Client: What chemical problem does this site pose?

Consultant: The target, a bacterial MIP18 family-like domain-containing protein, mixes acidic side chains with greasy patches across helices, loops and a strand. A nanobody has to satisfy the polar groups it covers while fitting the nonpolar ones. Structures and binding outcomes alike are computed here, not measured.

Client: Here are the sequences, each numbered sequentially.

Target: MTEAEIIAALSEAARDVLDPETGLNVVDMGLILKVGYAAEDRRAEILMTFTTPGCPSGDIMVFGLEQRLAMVEGVESVAVEVTFDEPWSPDWITPEGRAALGWR

Starting nanobody: QVKLEESGGGLVQAGGSLRLSCAASGSFFIDSVRGWFRQAPGKEREFVADISWSGGIIYYADSVKGRFTIYRDNYKNTVYLQMNSLKPEDTAVYYCNAEGLPPREEYWGQGTQVTVSS

Here is the predicted structure of the unmutated complex.
């Protein structure tokens, strides 16, 4: 698989990881800011945020990403970094996320 | 660095068809929405169509409904615009547009010319 194909597979796999507070996956909730792959280390690299800095479900989501993304072919390890450089906004919810919430 | 590359433009007679492609290249690019805008000489850029990552959320401008179809292939990271029943009024430069992952940076291609002759 090419690096681009691995990144696409990682993005799809991240959609299997749910935010337990909303029931939406972490991508559709707008919590994933970057999906990367360090080819020399075969390491998935995730930059993410939470709806608040004190999110009680944060550890569950990070662990879920680590477990799920390690299953992607070509991935030997997963690094998840959490940032709050920009506060989460409901505007970051994807079209699929908005549809699932019943929003327009 | 993300690049959106449009292709498939050209000259076609009225009533004809073209298929535009917008391939995304560059490491780490994942869009939440990909679409097309067009700009005719002396006019403002106008929305044509867009599609969500899953392909399930699609919008068309009224002027192209029933004639244009947008779809995507995420394995190729490419969005297509099938343009049928083309009219001279469809003559424009067509631009690919994408909204990336949060904080929702916006990306534009260089454009591809579509010319529909009578």
């Amino acid at each position: 698989m090419t690096e681009a194909e691995i990144i696409a597979a990682l993005s799809e796999a991240a959609r299997d990881v749910l935010d337990p507070e909303t029931g939406l996956n972490v991508v559709d909730m707008g919590l994933i800011l970057k999906v990367g792959y360090a080819a020399e280390d075969r390491r998935a690299e995730i930059l993410m945020t939470f709806t608040t800095p004190g999110c009680p479900s944060g550890d569950i989501m990070v662990f879920g990403l680590e477990q799920r993304l390690a299953m992607v072919e070509g991935v030997e390890s997963v690094a998840v970094e959490v940032t709050f450089d920009e506060p989460w906004s409901p505007d970051w919810i994807t079209p699929e996320g908005r549809a699932a919430l019943g929003w327009r | 660095q993300v690049k959106l590359e449009e292709s498939g433009g050209g000259l076609v007679q009225a009533g004809g068809s073209l298929r535009l492609s917008c391939a995304a290249s560059g490491s780490f690019f994942i869009d939440s929405v990909r679409g097309w805008f067009r700009q005719a000489p002396g006019k403002e850029r106008e929305f044509v169509a867009d599609i969500s990552w899953s392909g399930g959320i699609i919008y068309y401008a009224d002027s192209v409904k029933g004639r244009f179809t947008i779809y995507r292939d995420n394995y190729k990271n490419t969005v297509y615009l099938q343009m049928n029943s083309l009219k001279p009024e469809d003559t424009a430069v067509y631009y690919c547009n994408a909204e990336g992952l949060p904080p929702r940076e916006e990306y534009w291609g260089q454009g591809t010319q579509v010319t529909v002759s009578s």

True or false: swapping in S54V, in the binder's CDR2, outperforms this first working design.

Consultant: False, it is predicted to bind far worse. Binder S54 packs against target E96, a helix residue, and hydrogen-bonds to it through both side chain and backbone. Valine trades the hydroxyl for a branched, greasy group, which probably suits that acid poorly. No reliable pose emerges.

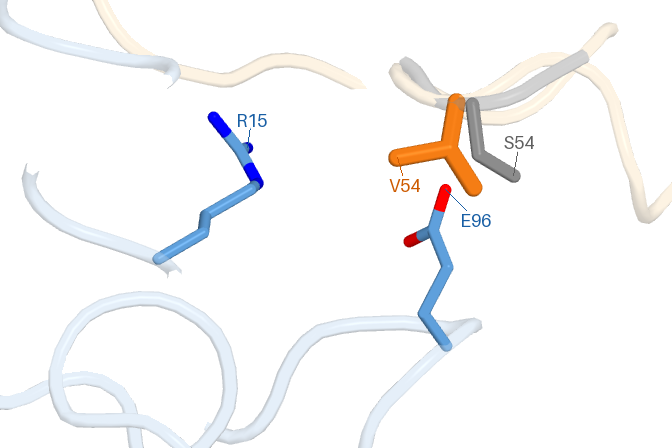
S54V laid onto the earlier pose near target R15 and E96, with the old side chain gray, the new one orange and target residues blue. Only one of the repeated predictions is pictured each time, with dashes for its possible hydrogen bonds; the discussion ignores those that don't recur across predictions.

Client: Evaluate R104Y in CDR3: better binder, worse or equivalent?

Consultant: Worse, by prediction. Binder R104 lies against target W92 and hydrogen-bonds to the backbone of target D91 and I93. Tyrosine keeps the packing but bonds to the W92 backbone instead, and binder P102 loses target L33. A hydroxyl seems an incomplete substitute for arginine's several donors.

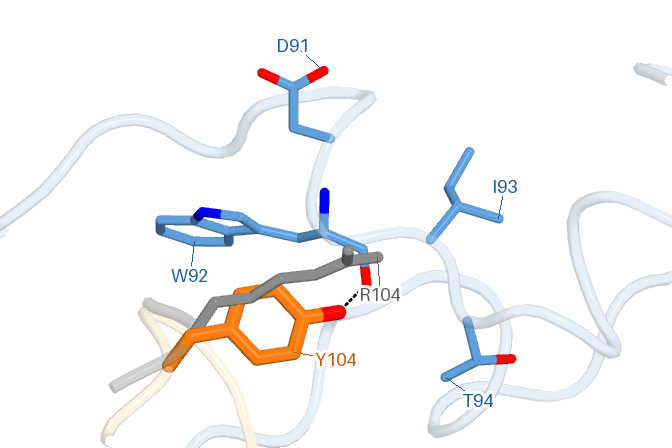
R104Y with target D91, W92, I93 and T94.

Client: Were the binder to carry R104F, how would it fare?

Consultant: Far worse than the working design, the prediction says. Phenylalanine rests on target D91 and W92, but its side chain cannot hydrogen-bond. Since tyrosine suffers less, bonding to the target's backbone probably matters.

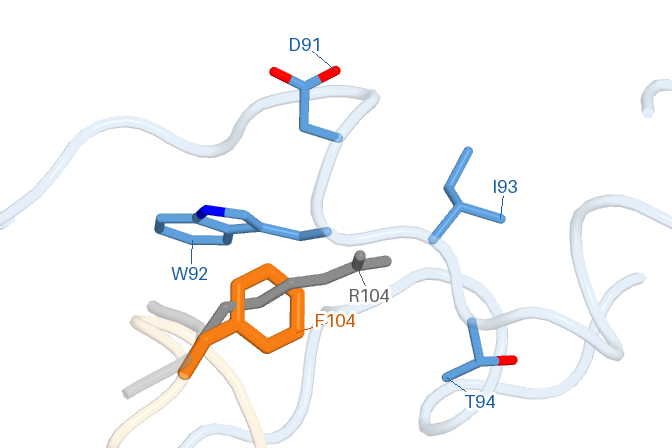
R104F with target D91, W92, I93 and T94.

Client: After G55L in CDR2, does the binder attach better?

Consultant: No, it is expected to attach far less well. Binder G55 only grazes target E96, and leucine leaves no dependable pose. The loop may need glycine's backbone freedom, or lack room for a side chain.

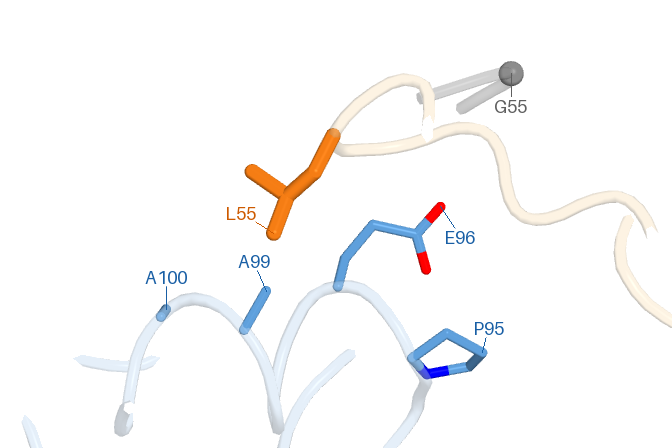
G55L laid onto the earlier pose near target P95, E96, A99 and A100.

Client: True or false: S54Y outperforms the working design.

Consultant: False, predicted binding is far worse, with no trustworthy pose. Tyrosine has a hydroxyl, but its ring probably carries that group too far out to reproduce serine's bonding to target E96.

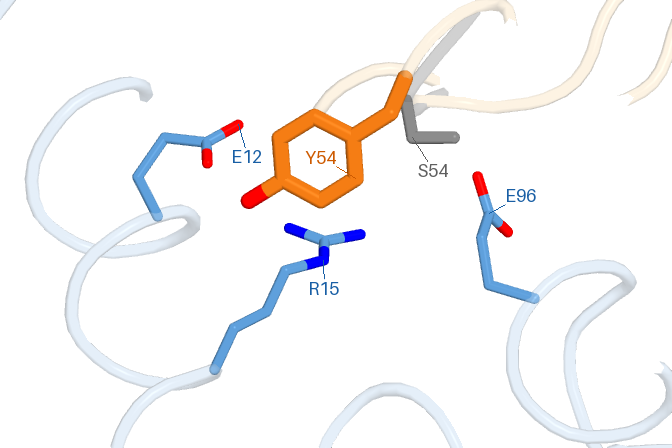
S54Y laid onto the earlier pose near target E12, R15 and E96.

Client: Is G56D in CDR2 better, worse or equivalent?

Consultant: A better binder in the prediction, so the working design takes on D56. Neither residue touches the target consistently, so contacts don't explain the gain. Aspartate might influence the loop's shape.

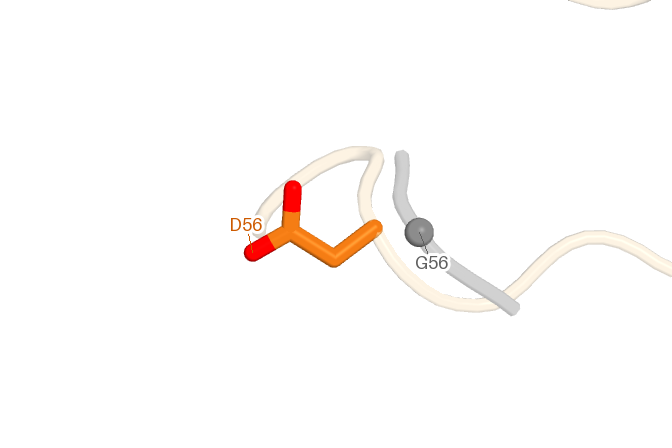
G56D, with no target residue close enough to draw.

Client: How would the binder fare with I30F in CDR1?

Consultant: Far worse, as modelled. In the working design, binder I30 meets target I7 on a helix, whereas phenylalanine meets K34 on the strand. The ring may not fit where the branched chain sits.

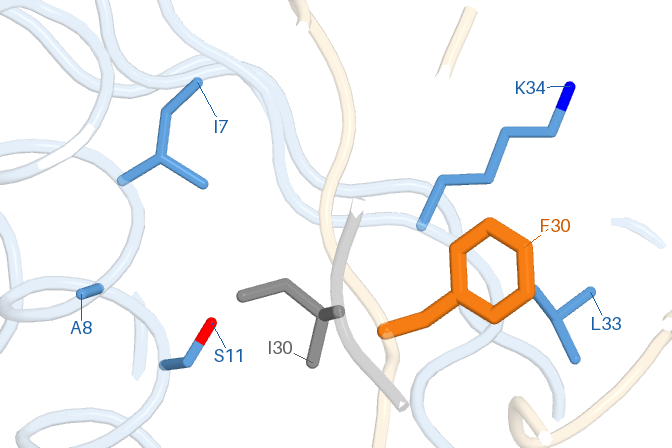
I30F with target I7, A8, S11, L33 and K34.

Client: Does F28W, also in CDR1, make it attach better?

Consultant: No, predicted binding is about as before, and F28 stays. Here the phenylalanine has no lasting target contact, and tryptophan merely brushes target I7 and V35, apparently too lightly to matter.

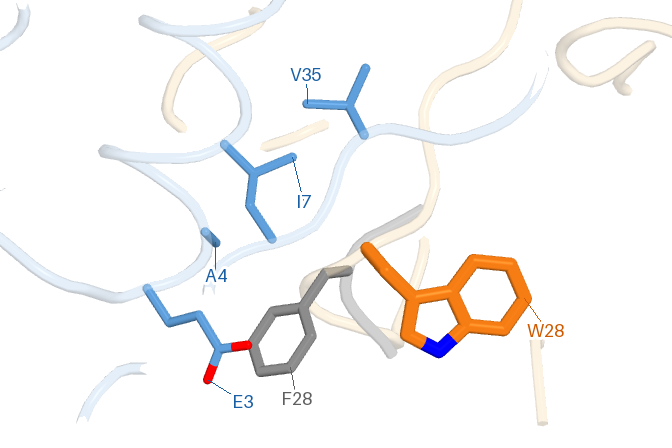
F28W with target E3, A4, I7 and V35.

Client: True or false: P102A in CDR3 beats the working design.

Consultant: False, it is computed to do far worse. Binder P102 nestles against target G30, L33 and W92, while alanine only skims W92. Proline's ring probably both fills this nonpolar patch and stiffens the loop.

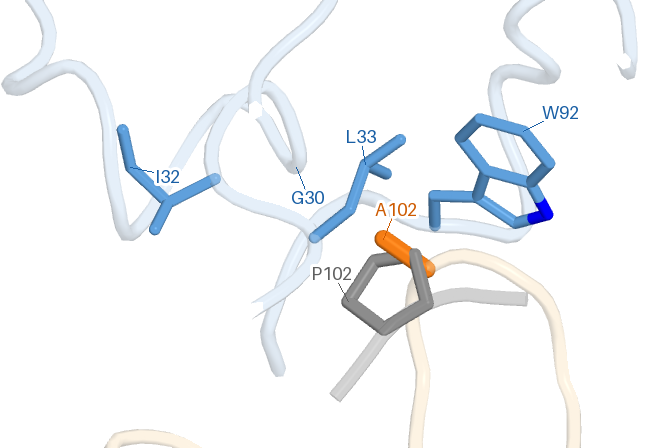
P102A with target G30, I32, L33 and W92.

Client: Evaluate the neighbouring swap, L101V.

Consultant: Equivalent, by prediction, so L101 stays. Leucine contacts target L33, while the shorter valine contacts target G30 and W92, and binder R104 gains a salt bridge to target E86. These exchanges seem to balance out.

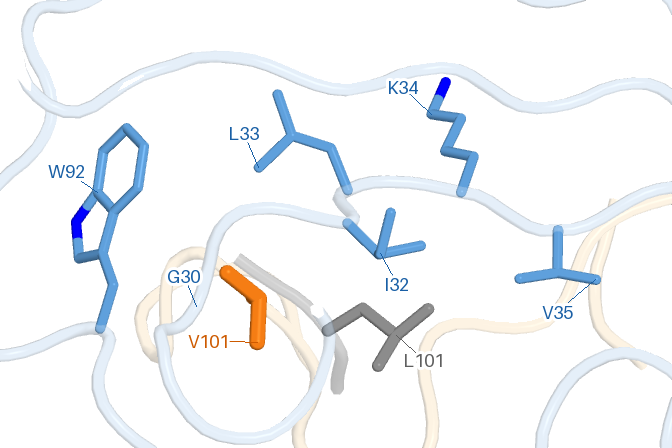
L101V with target G30, I32, L33, K34, V35 and W92.

Client: Were it to carry E105Y in CDR3, how would it compare?

Consultant: It is predicted to bind better, and Y105 joins D56 in the working design. Neither glutamate nor tyrosine holds a target contact, so the cause is unclear. Shedding a negative charge could help against an acidic target, though the gain from D56 argues against a simple charge rule.

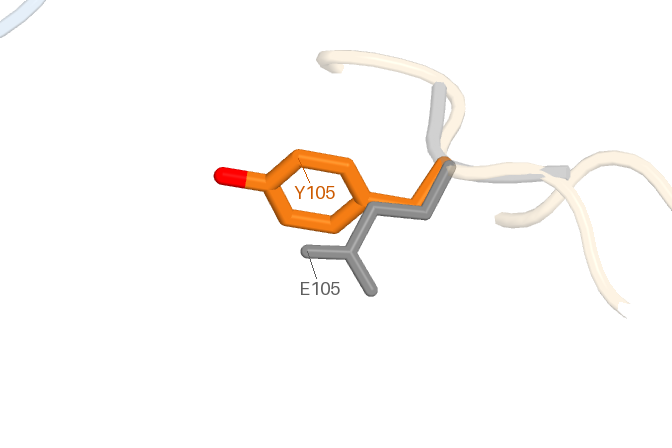
E105Y, with no target residue close enough to draw.

Client: After I57Y in CDR2, does it attach better?

Consultant: No, far less well in the prediction. Binder I57 lies against target P95 and E96. Tyrosine keeps both and reaches target A99, but the pose moves, and binder I30, L101 and P102 lose target I7, L33 and G30 respectively. The extra bulk seems to lever the binder out of position.

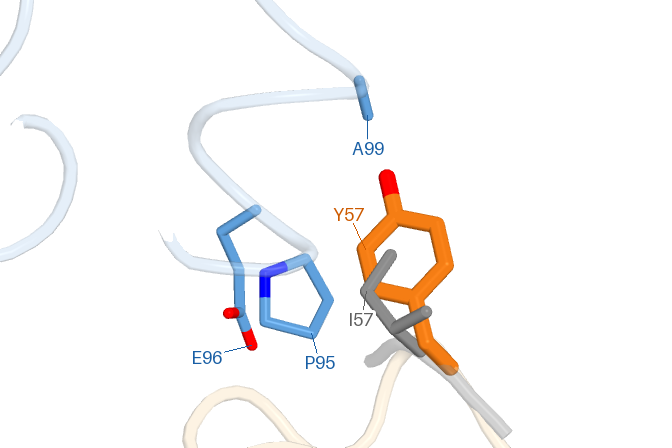
I57Y with target P95, E96 and A99.

Client: True or false: S54T outperforms the working design.

Consultant: False, modelled binding is far worse. Threonine preserves serine's bonds to target E96, yet the binder shifts: its I30 leaves target I7, its P102 leaves G30, and its R104 loses the bond to D91. Together with valine and tyrosine, this suggests that even an extra methyl is too much here.

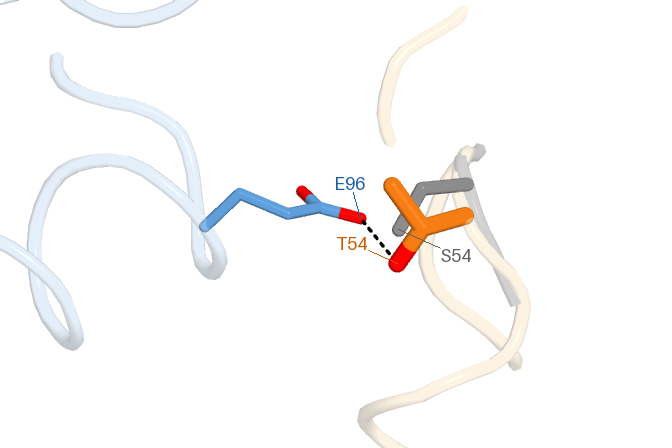
S54T with target E96.

Client: R104V: better, worse or equivalent?

Consultant: A far worse binder, by prediction. Valine is short and nonpolar, and keeps neither arginine's bonds to the target backbone nor its packing on W92. The pose changes, and binder F28 gains a backbone bond to target V35, apparently too little to compensate.

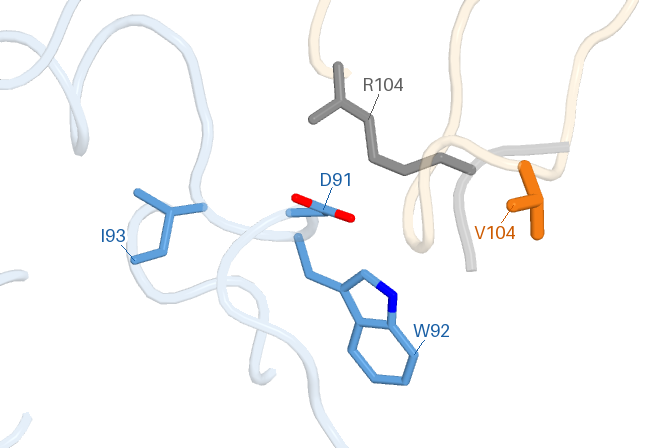
R104V with target D91, W92 and I93.

Client: How would it fare with S32P in CDR1?

Consultant: Far worse, the prediction says. Binder S32 lightly touches target T94 and P95. Proline packs against T94, but the binder repositions, and its F28 and I30 both leave target I7. Proline's constrained backbone may distort CDR1.

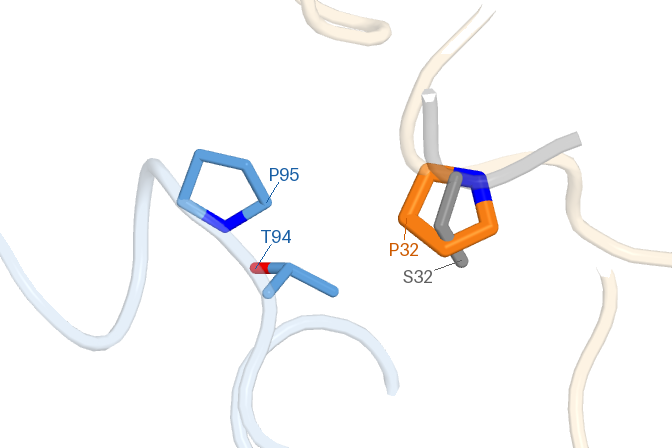
S32P with target T94 and P95.

Client: With Y105 now present, does P102A improve attachment?

Consultant: No, it is again expected to attach far less well. Alanine retains target W92 but loses G30 and L33, and the pose slips. Both backgrounds point to a need for proline's ring.

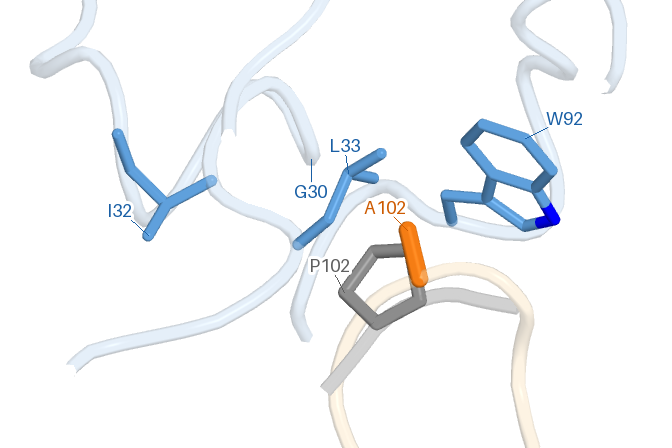
P102A with target G30, I32, L33 and W92.

Client: True or false: R104I beats the working design.

Consultant: False, predicted binding is far worse. Isoleucine holds none of arginine's contacts with target D91, W92 or I93. As the pose shifts, binder L101 loses target L33 and binder P102 loses G30. Like valine, it probably lacks both the reach and the donors.

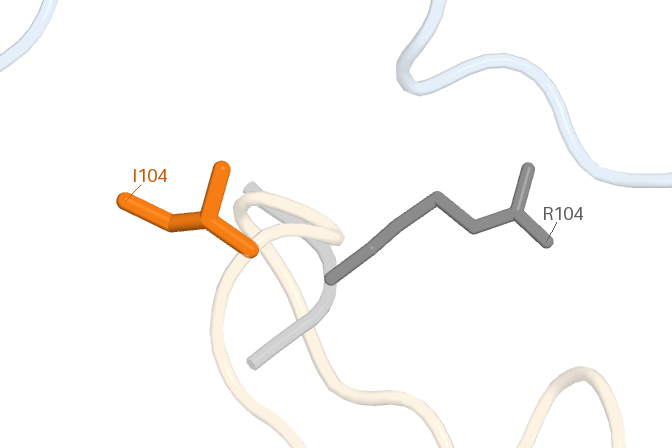
R104I, with the old binder laid onto the new pose and no target residue close enough to draw.

Client: Evaluate L101Y.

Consultant: Far worse, as computed. In the working design, binder L101 covers target L33 and K34. Tyrosine keeps those and adds target L47, but the binder moves, giving up target I7 at its F28 and I30, and G30 at its P102. Since valine is tolerated, the ring is probably too large.

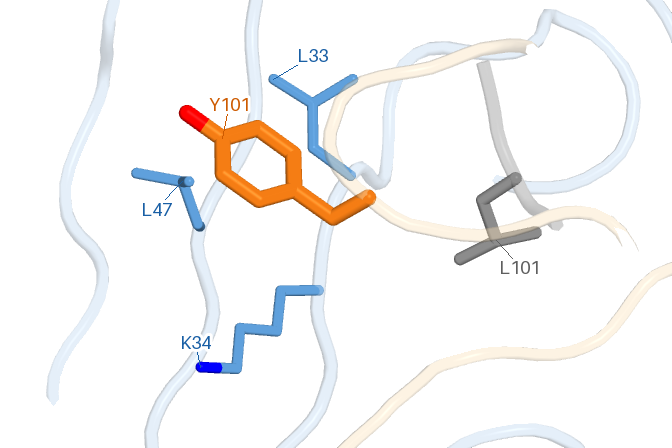
L101Y with target L33, K34 and L47, the old binder laid onto the new pose.

Client: Were the binder to carry S52K in CDR2, how would it fare?

Consultant: Far worse, by prediction, with no credible pose. Binder S52 sits against target P95 and hydrogen-bonds to E96. Lysine complements that acid's charge, but is probably too long for the space.

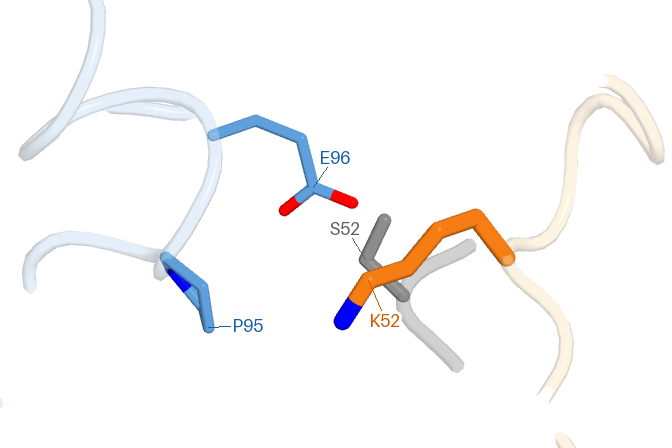
S52K with target P95 and E96.

Client: Which design comes out best overall?

Consultant: The one carrying G56D and E105Y. It is predicted to bind far better than the start, with a confidently modelled interface, although neither swap makes a steady target contact.

Its sequence: QVKLEESGGGLVQAGGSLRLSCAASGSFFIDSVRGWFRQAPGKEREFVADISWSGDIIYYADSVKGRFTIYRDNYKNTVYLQMNSLKPEDTAVYYCNAEGLPPRYEYWGQGTQVTVSS

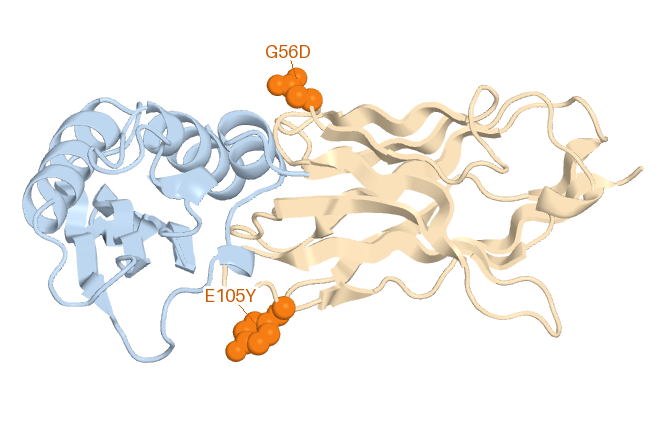
The final complex, with the target pale blue, the binder pale orange and side chains that differ from the start as orange spheres.

Client: So what does this target want from a binder?

Consultant: Around target P95 and E96, the predictions favor small hydrogen-bonding serines at binder 52 and 54, glycine at 55 and isoleucine at 57. Nearby, binder V33 packs against target P95 and binder W53 bonds to target E12, though neither is varied.

Across target G30, L33, K34 and W92, they favor a modest aliphatic side chain at binder 101, proline at 102, and arginine at 104 to reach the backbone of target D91 and I93. At target I7, they favor isoleucine at binder 30, while 28 accepts phenylalanine or tryptophan.

They disfavor extra bulk at binder 52, 54 and 55, aromatic rings at 30, 57 and 101, proline at 32, alanine at 102 and nonpolar replacements at 104. The predicted gains come from leaving the contacting residues intact and placing aspartate at 56 and tyrosine at 105, just outside the interface.